The target is a phage head-tail adapter protein from Bacillus: MRYDEKVEYLAIEYVTNEMNDKIPIEKPIGVFDSLLTPFSLQETQVYGASYTKTNVKVLCRDPQSFNARILKVENQKYEILEKRDYKKVFLFICKKVVGKNVNSN

The starting binder is a 118-residue nanobody (VHH): QVQLVESGGGLVQPGGSLRLSCAASGFTSGDYNVNWYRQVPGQGLEWVTSIFVYYTAHYADSVKGRFTVSRDNPKSTVSLQMNSLKPEDTGVYYCMAFEDDPFSDYHWGQGTQVTVSS

The two are predicted to dock like this:
Amino acid sequence: MRYDEKVEYLAIEYVTNEMNDKIPIEKPIGVFDSLLTPFSLQETQVYGASYTKTNVKVLCRDPQSFNARILKVENQKYEILEKRDYKKVFLFICKKVVGKNVNSN
Amino acid sequence: QVQLVESGGGLVQPGGSLRLSCAASGFTSGDYNVNWYRQVPGQGLEWVTSIFVYYTAHYADSVKGRFTVSRDNPKSTVSLQMNSLKPEDTGVYYCMAFEDDPFSDYHWGQGTQVTVSS
């Protein structure tokens, strides 16, 4: 199996601003070779076709990836919905982020 | 043949508690991980919590602090303690077991209904 996709993995950290608010920021973990893999027939039957069409499944062998809350693939941001630790490989099911996370650019 | 059976669902008032169980049979090893999911009719499947072989647990933000997952490997059972239940916790709860091979089949239970309502 070929892990040819370059995926950026990001954690969420909270910083305190001048008004004592906790503000979430994205902190890069790294860019790791990853595999985008289709949902199985079993998964489509359980989750439904709409779910498996709109979400992505990503595999990564680098254990640092498991600290992520956010993935970026070709300028598209994804929120991680669930993670699975298969010991030698880590799986992420991710939802496309659409216009809700405001940043300065 | 691997089988998972959920139990412990029911009707409970807001603020109440339930304890769900996931009984596994047919595994030849205690090296399996368990996820809990829930589904509200007309909505997608929502991941709730995971528990790994070494009792490391992870929780969705919506249940953190209210739900506790635990496992009893000698009895091949995973339990989900649900406290401070809210109407939005209503749904069918499924356990799913997976081993350390992402290309192996997942093993799903048939689900247990949880209803939080006055």

The site centres on a target strand and the loop that follows it, from Glu82 to Lys87. Around this stretch, the target presents a helix bearing Gln42, Glu43, Val46 and Tyr47, a nonpolar patch of Met1, Leu59 and Val89, and the side chains of Phe66 and Arg69. The binder's CDR3 spans the loop, the patch and the helix, while binder Asn35, Tyr37 and Trp47 gather around target Glu82. Residues are numbered sequentially along each chain, not by an antibody scheme. Nothing here is measured in an assay; all structures and effects on binding are model predictions. Each mutant is made from, and compared with, the working design, meaning the best sequence up to that point.

Carrying Asp105→Trp, the binder is predicted to attach to the target about as firmly as the starting design. Asp105, in CDR3, only grazes target Gln42, whereas the indole lies against it. Binder Leu45 also reaches target Val46, and binder Tyr54 gains a hydrogen bond to target Lys87. These added contacts bring no clear benefit, and the change is not kept.

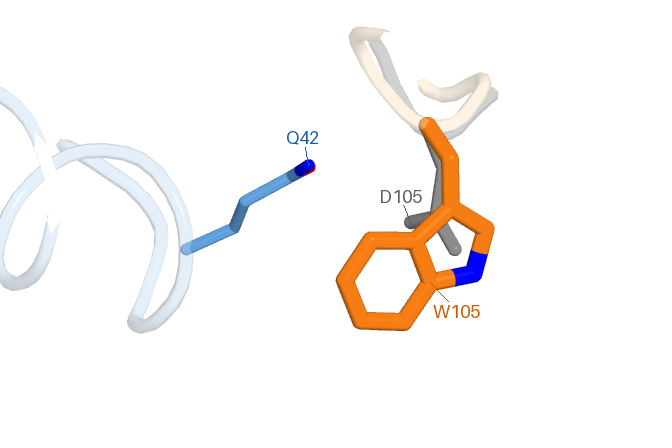
Asp105→Trp beside target Gln42, with the old side chain in gray, the new one in orange and the target in blue. Here and below, any dashes link polar atoms that lie close in one sampled model; the text counts only contacts that most of the models share.

Asp100→Ala/Phe103→Pro on the binder takes predicted binding down relative to the working design. Within CDR3, Asp100 forms a salt bridge with target Lys87, and Phe103 covers target Met1 and Leu59. The mutant cannot be placed reliably, so its contacts are unknown. Loss of the charge, loss of the aromatic ring or proline's restricted backbone could each contribute, and both changes are dropped.

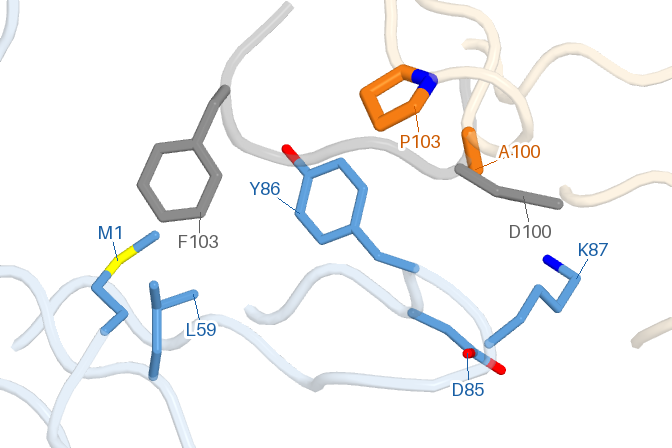
Asp100→Ala/Phe103→Pro laid onto the earlier design's pose, with target Met1, Leu59 and Lys87.

Incorporating Phe98→Tyr/Asp105→Leu is expected to boost affinity greatly. In CDR3, Tyr98 preserves the ring packing against target Arg84 and Tyr86 and adds a hydrogen bond to the backbone of target Asp85. Leu105 rests against target Gln42, which the aspartate hardly reached. Elsewhere, binder Asn33 bonds to the same Asp85 backbone, binder Phe52 meets target Phe66, and binder Asp31 takes over from Asp100 as the salt-bridge partner of target Lys87. The new hydroxyl plausibly anchors the binder to the strand, but neither change is tested alone. The pair enters the working design.

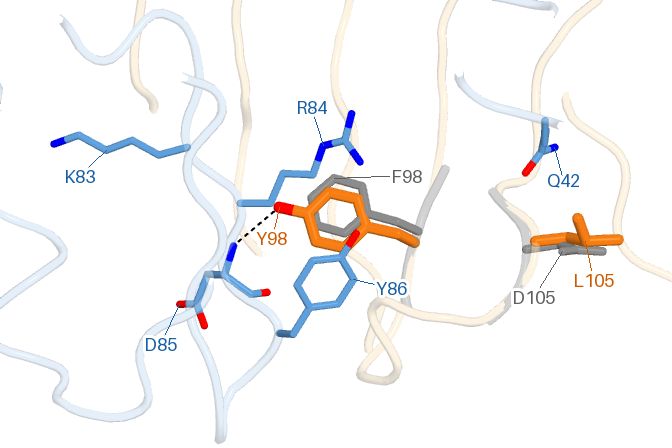
Phe98→Tyr/Asp105→Leu with target Gln42, Arg84, Asp85 and Tyr86.

Pro102→Gly/Leu105→Thr within CDR3 strongly disfavors modelled binding. Pro102 lies against target Tyr86 and Val89, and Leu105 against target Gln42; no dependable arrangement emerges for their replacements. Glycine probably loosens the loop, and both changes remove nonpolar surface, though their effects cannot be separated. Neither is retained.

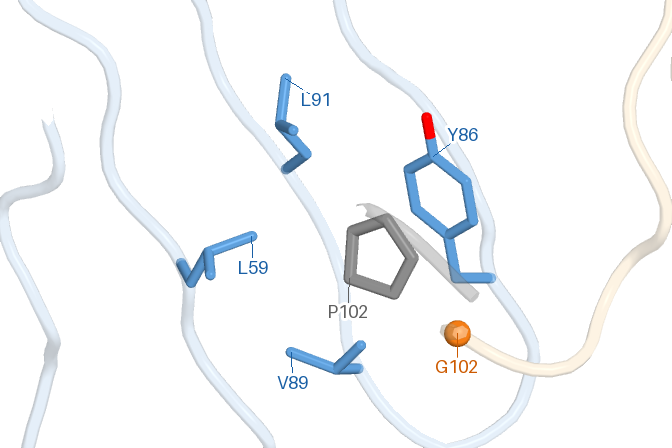
Pro102→Gly superimposed on the earlier design's pose, with target Leu59, Tyr86, Val89 and Leu91.

After Tyr106→His, the binder is predicted to hold the target far more loosely than the working design does. This CDR3 tyrosine packs against target Gln42, Glu43 and Arg84, hydrogen-bonds to target Glu43, Arg84 and Tyr86, and makes a backbone hydrogen bond to Gln42. The histidine mutant has no trustworthy bound structure, so it is unclear which of these contacts suffer in this sequence background. Tyr106 stays.

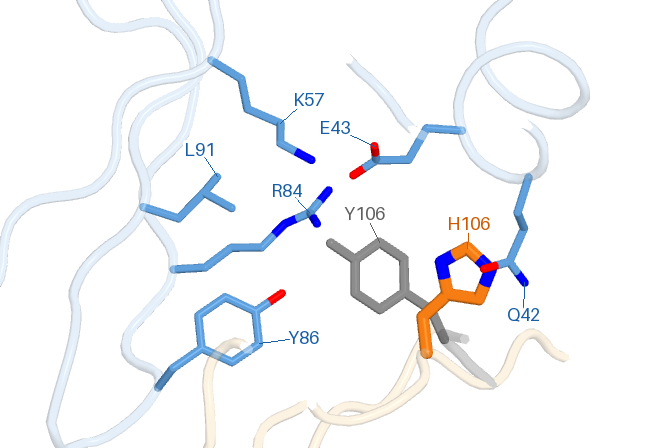
Tyr106→His laid onto the earlier design's pose, with target Gln42, Glu43, Arg84 and Tyr86.

Carrying Phe52→His, the binder is expected to attach much less firmly. Phe52, in CDR2, sits against target Phe66 and Asp85, and the model cannot settle the mutant on the target. A smaller, more polar ring is probably a poor partner for the target's phenylalanine. The change is discarded.

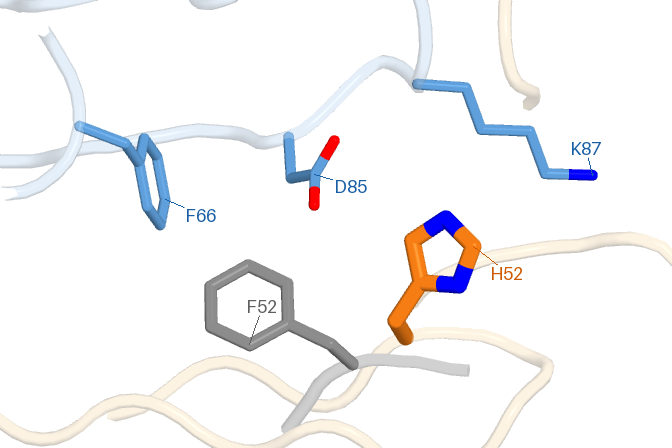
Phe52→His with target Phe66, Asp85 and Lys87.

Asn35→Tyr on the binder sends computed binding sharply down. Asn35, in CDR1, hydrogen-bonds to target Glu82, which binder Tyr37 and Trp47 already flank. The mutant's position is uncertain, but another aromatic ring may simply not fit in this occupied space. The working design keeps the asparagine.

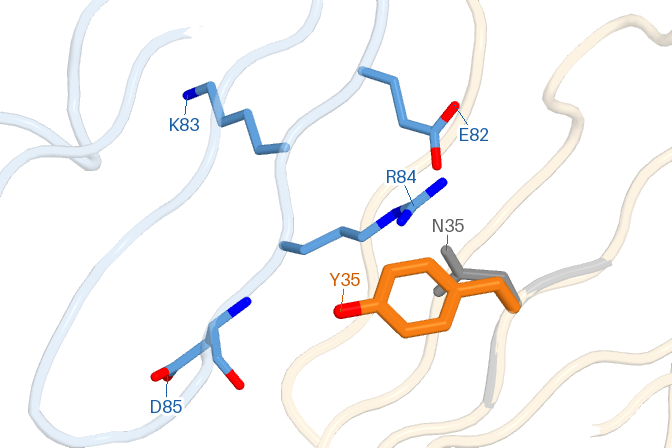
Asn35→Tyr overlaid on the earlier design's pose, with target Glu82, Lys83, Arg84 and Asp85.

Incorporating Ser50→Pro/Tyr106→Val leaves predicted affinity about the same. In CDR2, Pro50 gives up the serine's marginal contact with target Lys83. Val106 retains the backbone hydrogen bond to target Gln42 but none of the tyrosine's side-chain interactions. Binder Trp47 gains packing against target Lys83, while binder Tyr37, Phe52 and His58 lose contacts with target Arg84, Asp85 and Phe66, respectively. The contacts do not explain why so many losses cost so little, though the tyrosine appears dispensable in this pairing. Neither change is adopted.

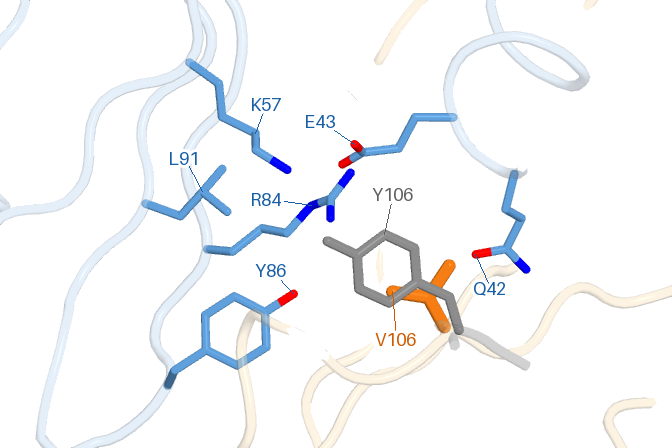
Tyr106→Val with target Gln42, Glu43, Arg84 and Tyr86.

Asp101→Thr within CDR3 is predicted to disfavor binding heavily. Asp101 only brushes target Tyr86, yet the mutant yields no reliable complex. Direct contacts cannot account for this; the aspartate may instead help to shape the loop that presents binder Pro102 and Phe103. It remains in place.

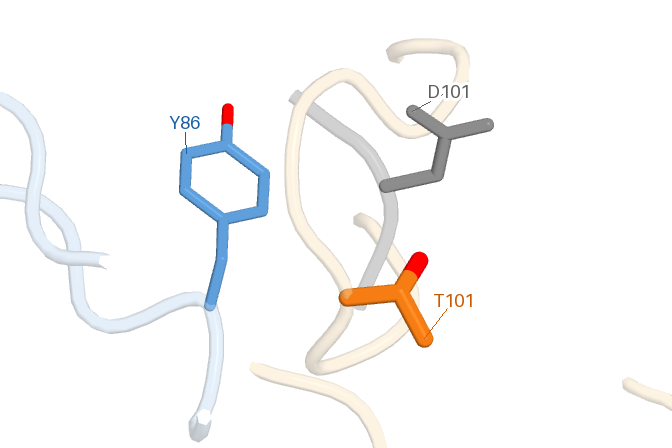
Asp101→Thr laid onto the earlier design's pose, beside target Tyr86.

After His58→Met, the modelled binder holds the target more tightly than the working design does. His58, in CDR2, packs against target Phe66. Methionine keeps that contact and extends it to target Lys83, suggesting that a flexible, nonpolar side chain can follow both the aromatic ring and the hydrocarbon part of the lysine. Met58 is carried forward.

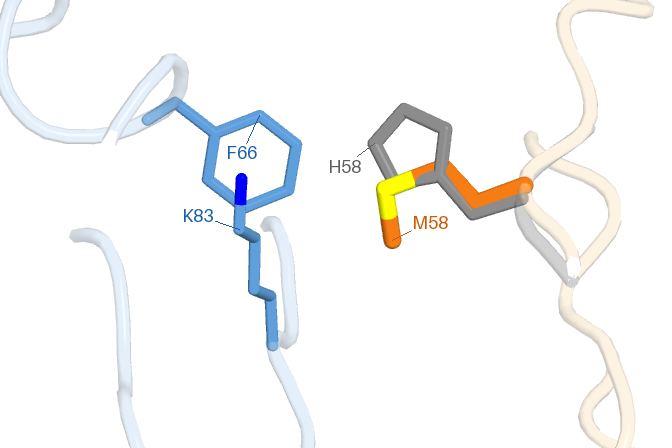
His58→Met with target Phe66 and Lys83.

Carrying Pro102→Phe/Tyr106→Lys, the binder is predicted to attach far less firmly. Pro102 now nestles among target Leu59, Tyr86 and Val89, while Tyr106 links the target's helix to its Arg84 and Tyr86. The new contacts cannot be assigned with confidence. Phenylalanine may overfill the proline's niche, and lysine would bring a positive charge near Arg84, but either change could be responsible. Both are set aside.

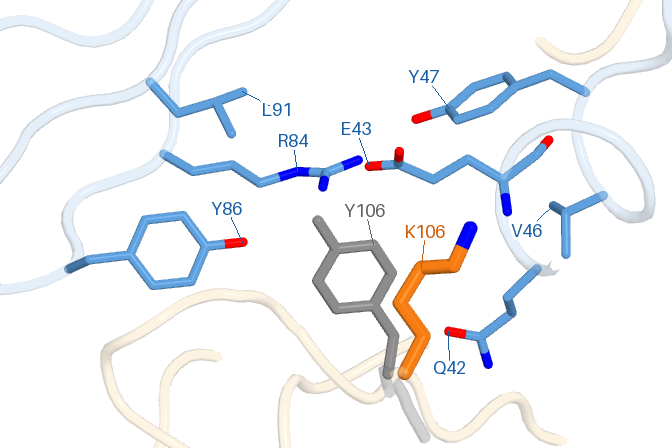
Tyr106→Lys superimposed on the earlier design's pose, with target Gln42, Glu43, Arg84 and Tyr86.

Asn33→Asp/Leu105→Met on the binder puts expected binding far below that of the working design. Asn33, in CDR1, hydrogen-bonds to the backbone of target Asp85, and Leu105 contacts target Gln42. The mutant has no well-defined binding mode. Aspartate lacks the amide's hydrogen-bond donor and would place a negative charge near Asp85, a plausible cause, although a contribution from methionine cannot be excluded. The working design is unchanged.

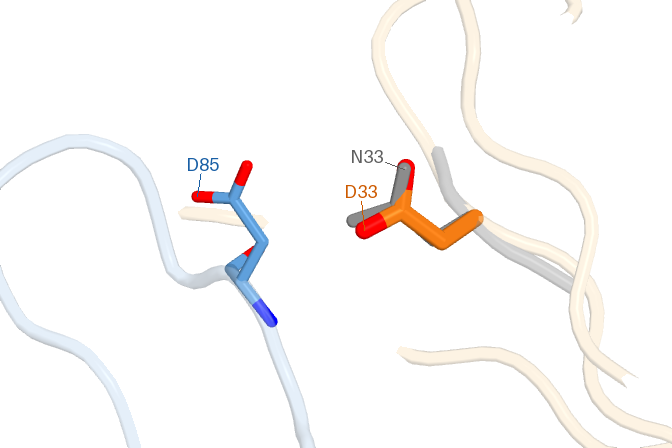
Asn33→Asp overlaid on the earlier design's pose, beside target Asp85.

Incorporating Leu105→Phe does not appreciably alter computed affinity. The ring leans on target Gln42 as the leucine does, but neighbouring binder Tyr106 loses its packing and its backbone hydrogen bond with that glutamine. Extra bulk seems to offer no net advantage here, and Leu105 is kept.

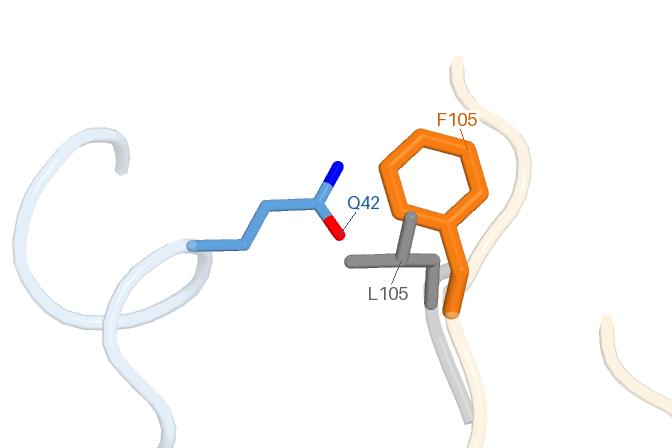
Leu105→Phe beside target Gln42.

Tyr106→His within CDR3, now made in the Met58 background, favors predicted binding. His106 keeps the backbone hydrogen bond to target Gln42, packing against target Glu43 and hydrogen bonds to target Arg84 and Tyr86. It gives up the packing against Gln42 and the hydrogen bond to Glu43. Binder Tyr37 gains a hydrogen bond to target Tyr47, and binder Pro102 moves off target Leu59. The same change was strongly unfavorable when the binder had His58, so its effect appears to depend on background, in a way the contacts do not explain. His106 joins the working design.

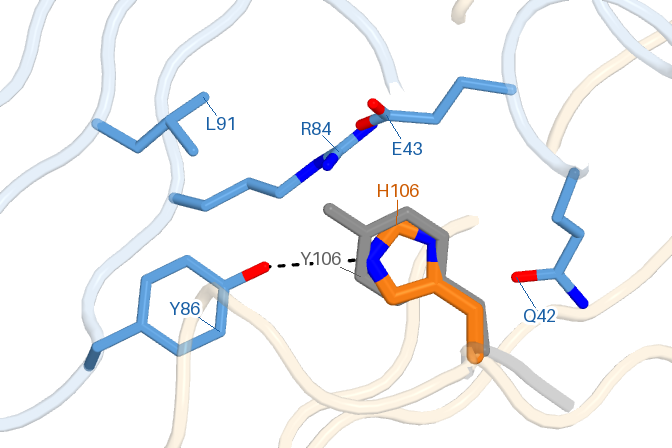
Tyr106→His with target Gln42, Glu43, Arg84, Tyr86 and Leu91.

After Tyr98→Trp, the binder is expected to hold on much more loosely than the working design. Tyr98 fits against target Arg84 and Tyr86 while bonding to the backbone of target Asp85. No credible placement is found for the mutant. The indole lacks the hydroxyl and is probably too large for a space that accommodates phenylalanine or tyrosine. Tyr98 is retained.

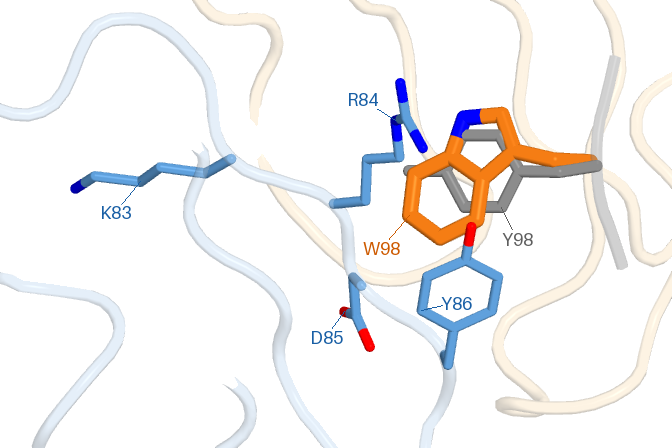
Tyr98→Trp laid onto the earlier design's pose, with target Lys83, Arg84, Asp85 and Tyr86.

Carrying Tyr55→Leu/His106→Asp, the binder is predicted to attach more firmly. Position 55, in CDR2, makes no lasting target contact with either side chain. Asp106 keeps the backbone hydrogen bond to target Gln42 and exchanges the histidine's other contacts for a salt bridge with target Arg84, despite lying near the like charge of target Glu43. Binder Tyr37 switches a hydrogen bond from target Tyr47 to Arg84, and binder Asn35 loses its bond to target Glu82. The salt bridge is a plausible source of the gain, but the changes are not tested separately. Both are carried forward.

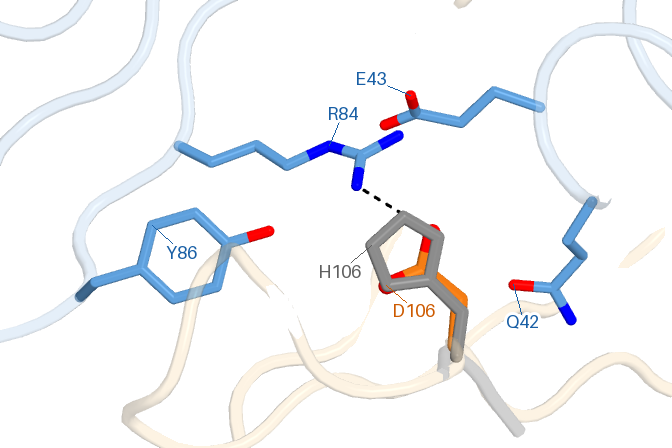
His106→Asp with target Gln42, Glu43, Arg84 and Tyr86.

Asn33→Arg/Tyr98→Leu on the binder brings modelled binding steeply down. Both original residues hydrogen-bond to the backbone of target Asp85, and Tyr98 also lies against target Arg84 and Tyr86. The mutant's bound geometry is unresolved. Leucine can supply neither the ring nor the hydroxyl, and arginine may be too long or be repelled by nearby basic target residues. The pair is rejected.

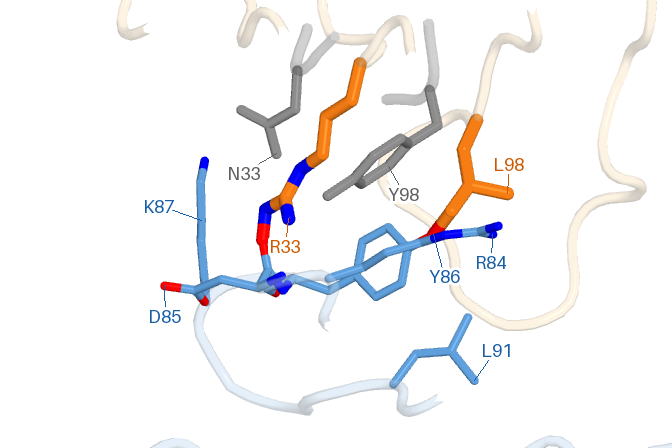
Asn33→Arg/Tyr98→Leu with target Arg84, Asp85, Tyr86 and Lys87.

Incorporating Asp106→Leu is expected to leave affinity essentially unaltered. The backbone hydrogen bond to target Gln42 persists, and packing against target Arg84 replaces the salt bridge, while binder Tyr37 loses its hydrogen bond to that arginine. The packing, together with relief of the repulsion from target Glu43, may offset the lost polar contacts. The salt bridge thus seems optional, although Asp106 stays.

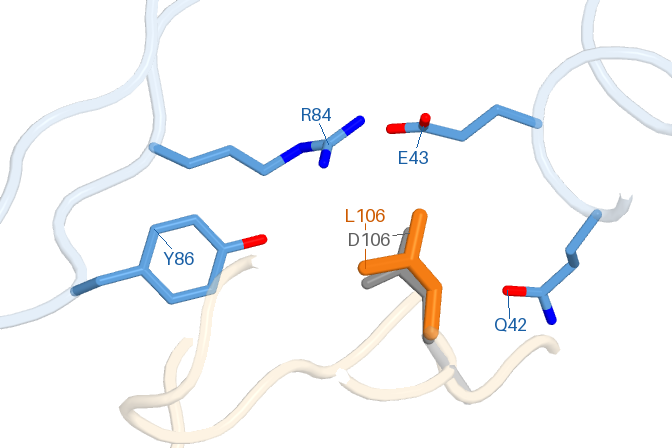
Asp106→Leu with target Gln42, Glu43, Arg84 and Tyr86.

Asp31→Glu/Asp101→Trp, within CDR1 and CDR3, disfavors predicted binding. Asp31 forms a salt bridge with target Lys87, whereas the longer Glu31 finds no stable partner despite having the same charge. Trp101 skims target Tyr86 as lightly as the aspartate does, and binder Leu105 loses its packing against target Gln42. The missing salt bridge, a disturbed CDR3 or both may be responsible, and neither change is kept.

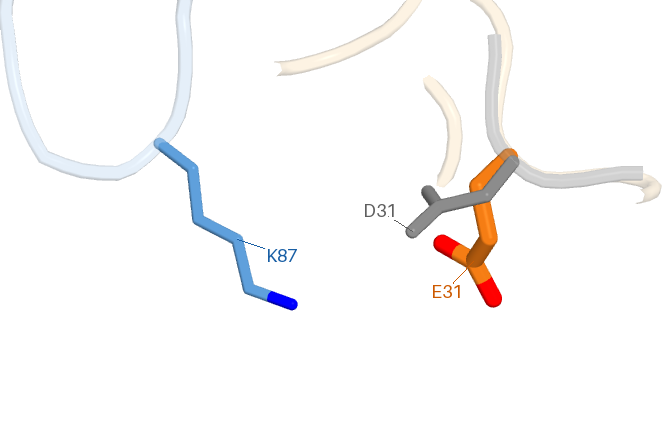
Asp31→Glu beside target Lys87.

The best design overall carries Tyr55→Leu/His58→Met/Phe98→Tyr/Asp105→Leu/Tyr106→Asp. It is predicted to bind far better than the starting nanobody, and its interface is modelled with confidence.

Its sequence is: QVQLVESGGGLVQPGGSLRLSCAASGFTSGDYNVNWYRQVPGQGLEWVTSIFVYLTAMYADSVKGRFTVSRDNPKSTVSLQMNSLKPEDTGVYYCMAYEDDPFSLDHWGQGTQVTVSS

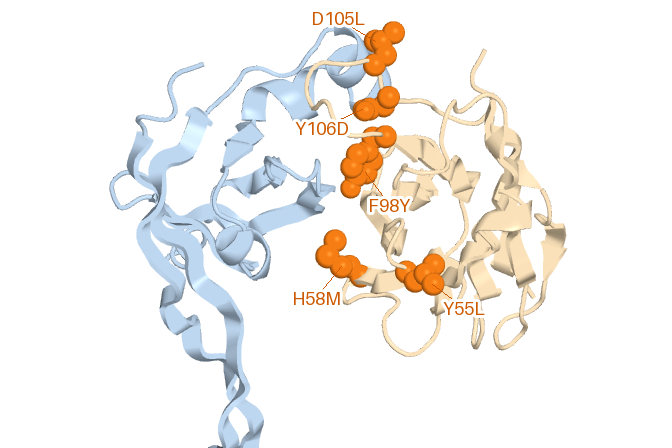
The whole final complex, with the target in pale blue, the binder in pale orange and the side chains that differ from the start as orange spheres.

The predictions favor a binder that grips the target's Glu82–Lys87 stretch with closely fitted side chains. At the centre, binder position 98 suits tyrosine, whose ring meets target Arg84 and Tyr86 while its hydroxyl joins binder Asn33 in bonding to the backbone of target Asp85. At the ends, binder Asp31 pairs with target Lys87, and the binder's framework residues Tyr37 and Trp47 enclose target Glu82. Nonpolar binder residues are favored around this core: Phe52 and Met58 against target Phe66, and Pro102 and Phe103 over the target's Met1, Leu59 and Val89.

The binder positions facing target Gln42 and Glu43 allow more variety. Leucine and phenylalanine are predicted to serve about equally at 105, as are aspartate and leucine at 106, where the backbone hydrogen bond to Gln42 recurs across different side chains and the effect of a change can depend on the rest of the sequence.

The predictions argue against large rings such as tyrosine at binder position 35 or tryptophan at 98, against a polar ring at 52, and against replacing Asp101, even though it scarcely contacts the target. Charged residues at 33 and the removal of Asp31, Pro102 or Phe103 also accompany weaker predicted binding, though that evidence comes only from paired changes.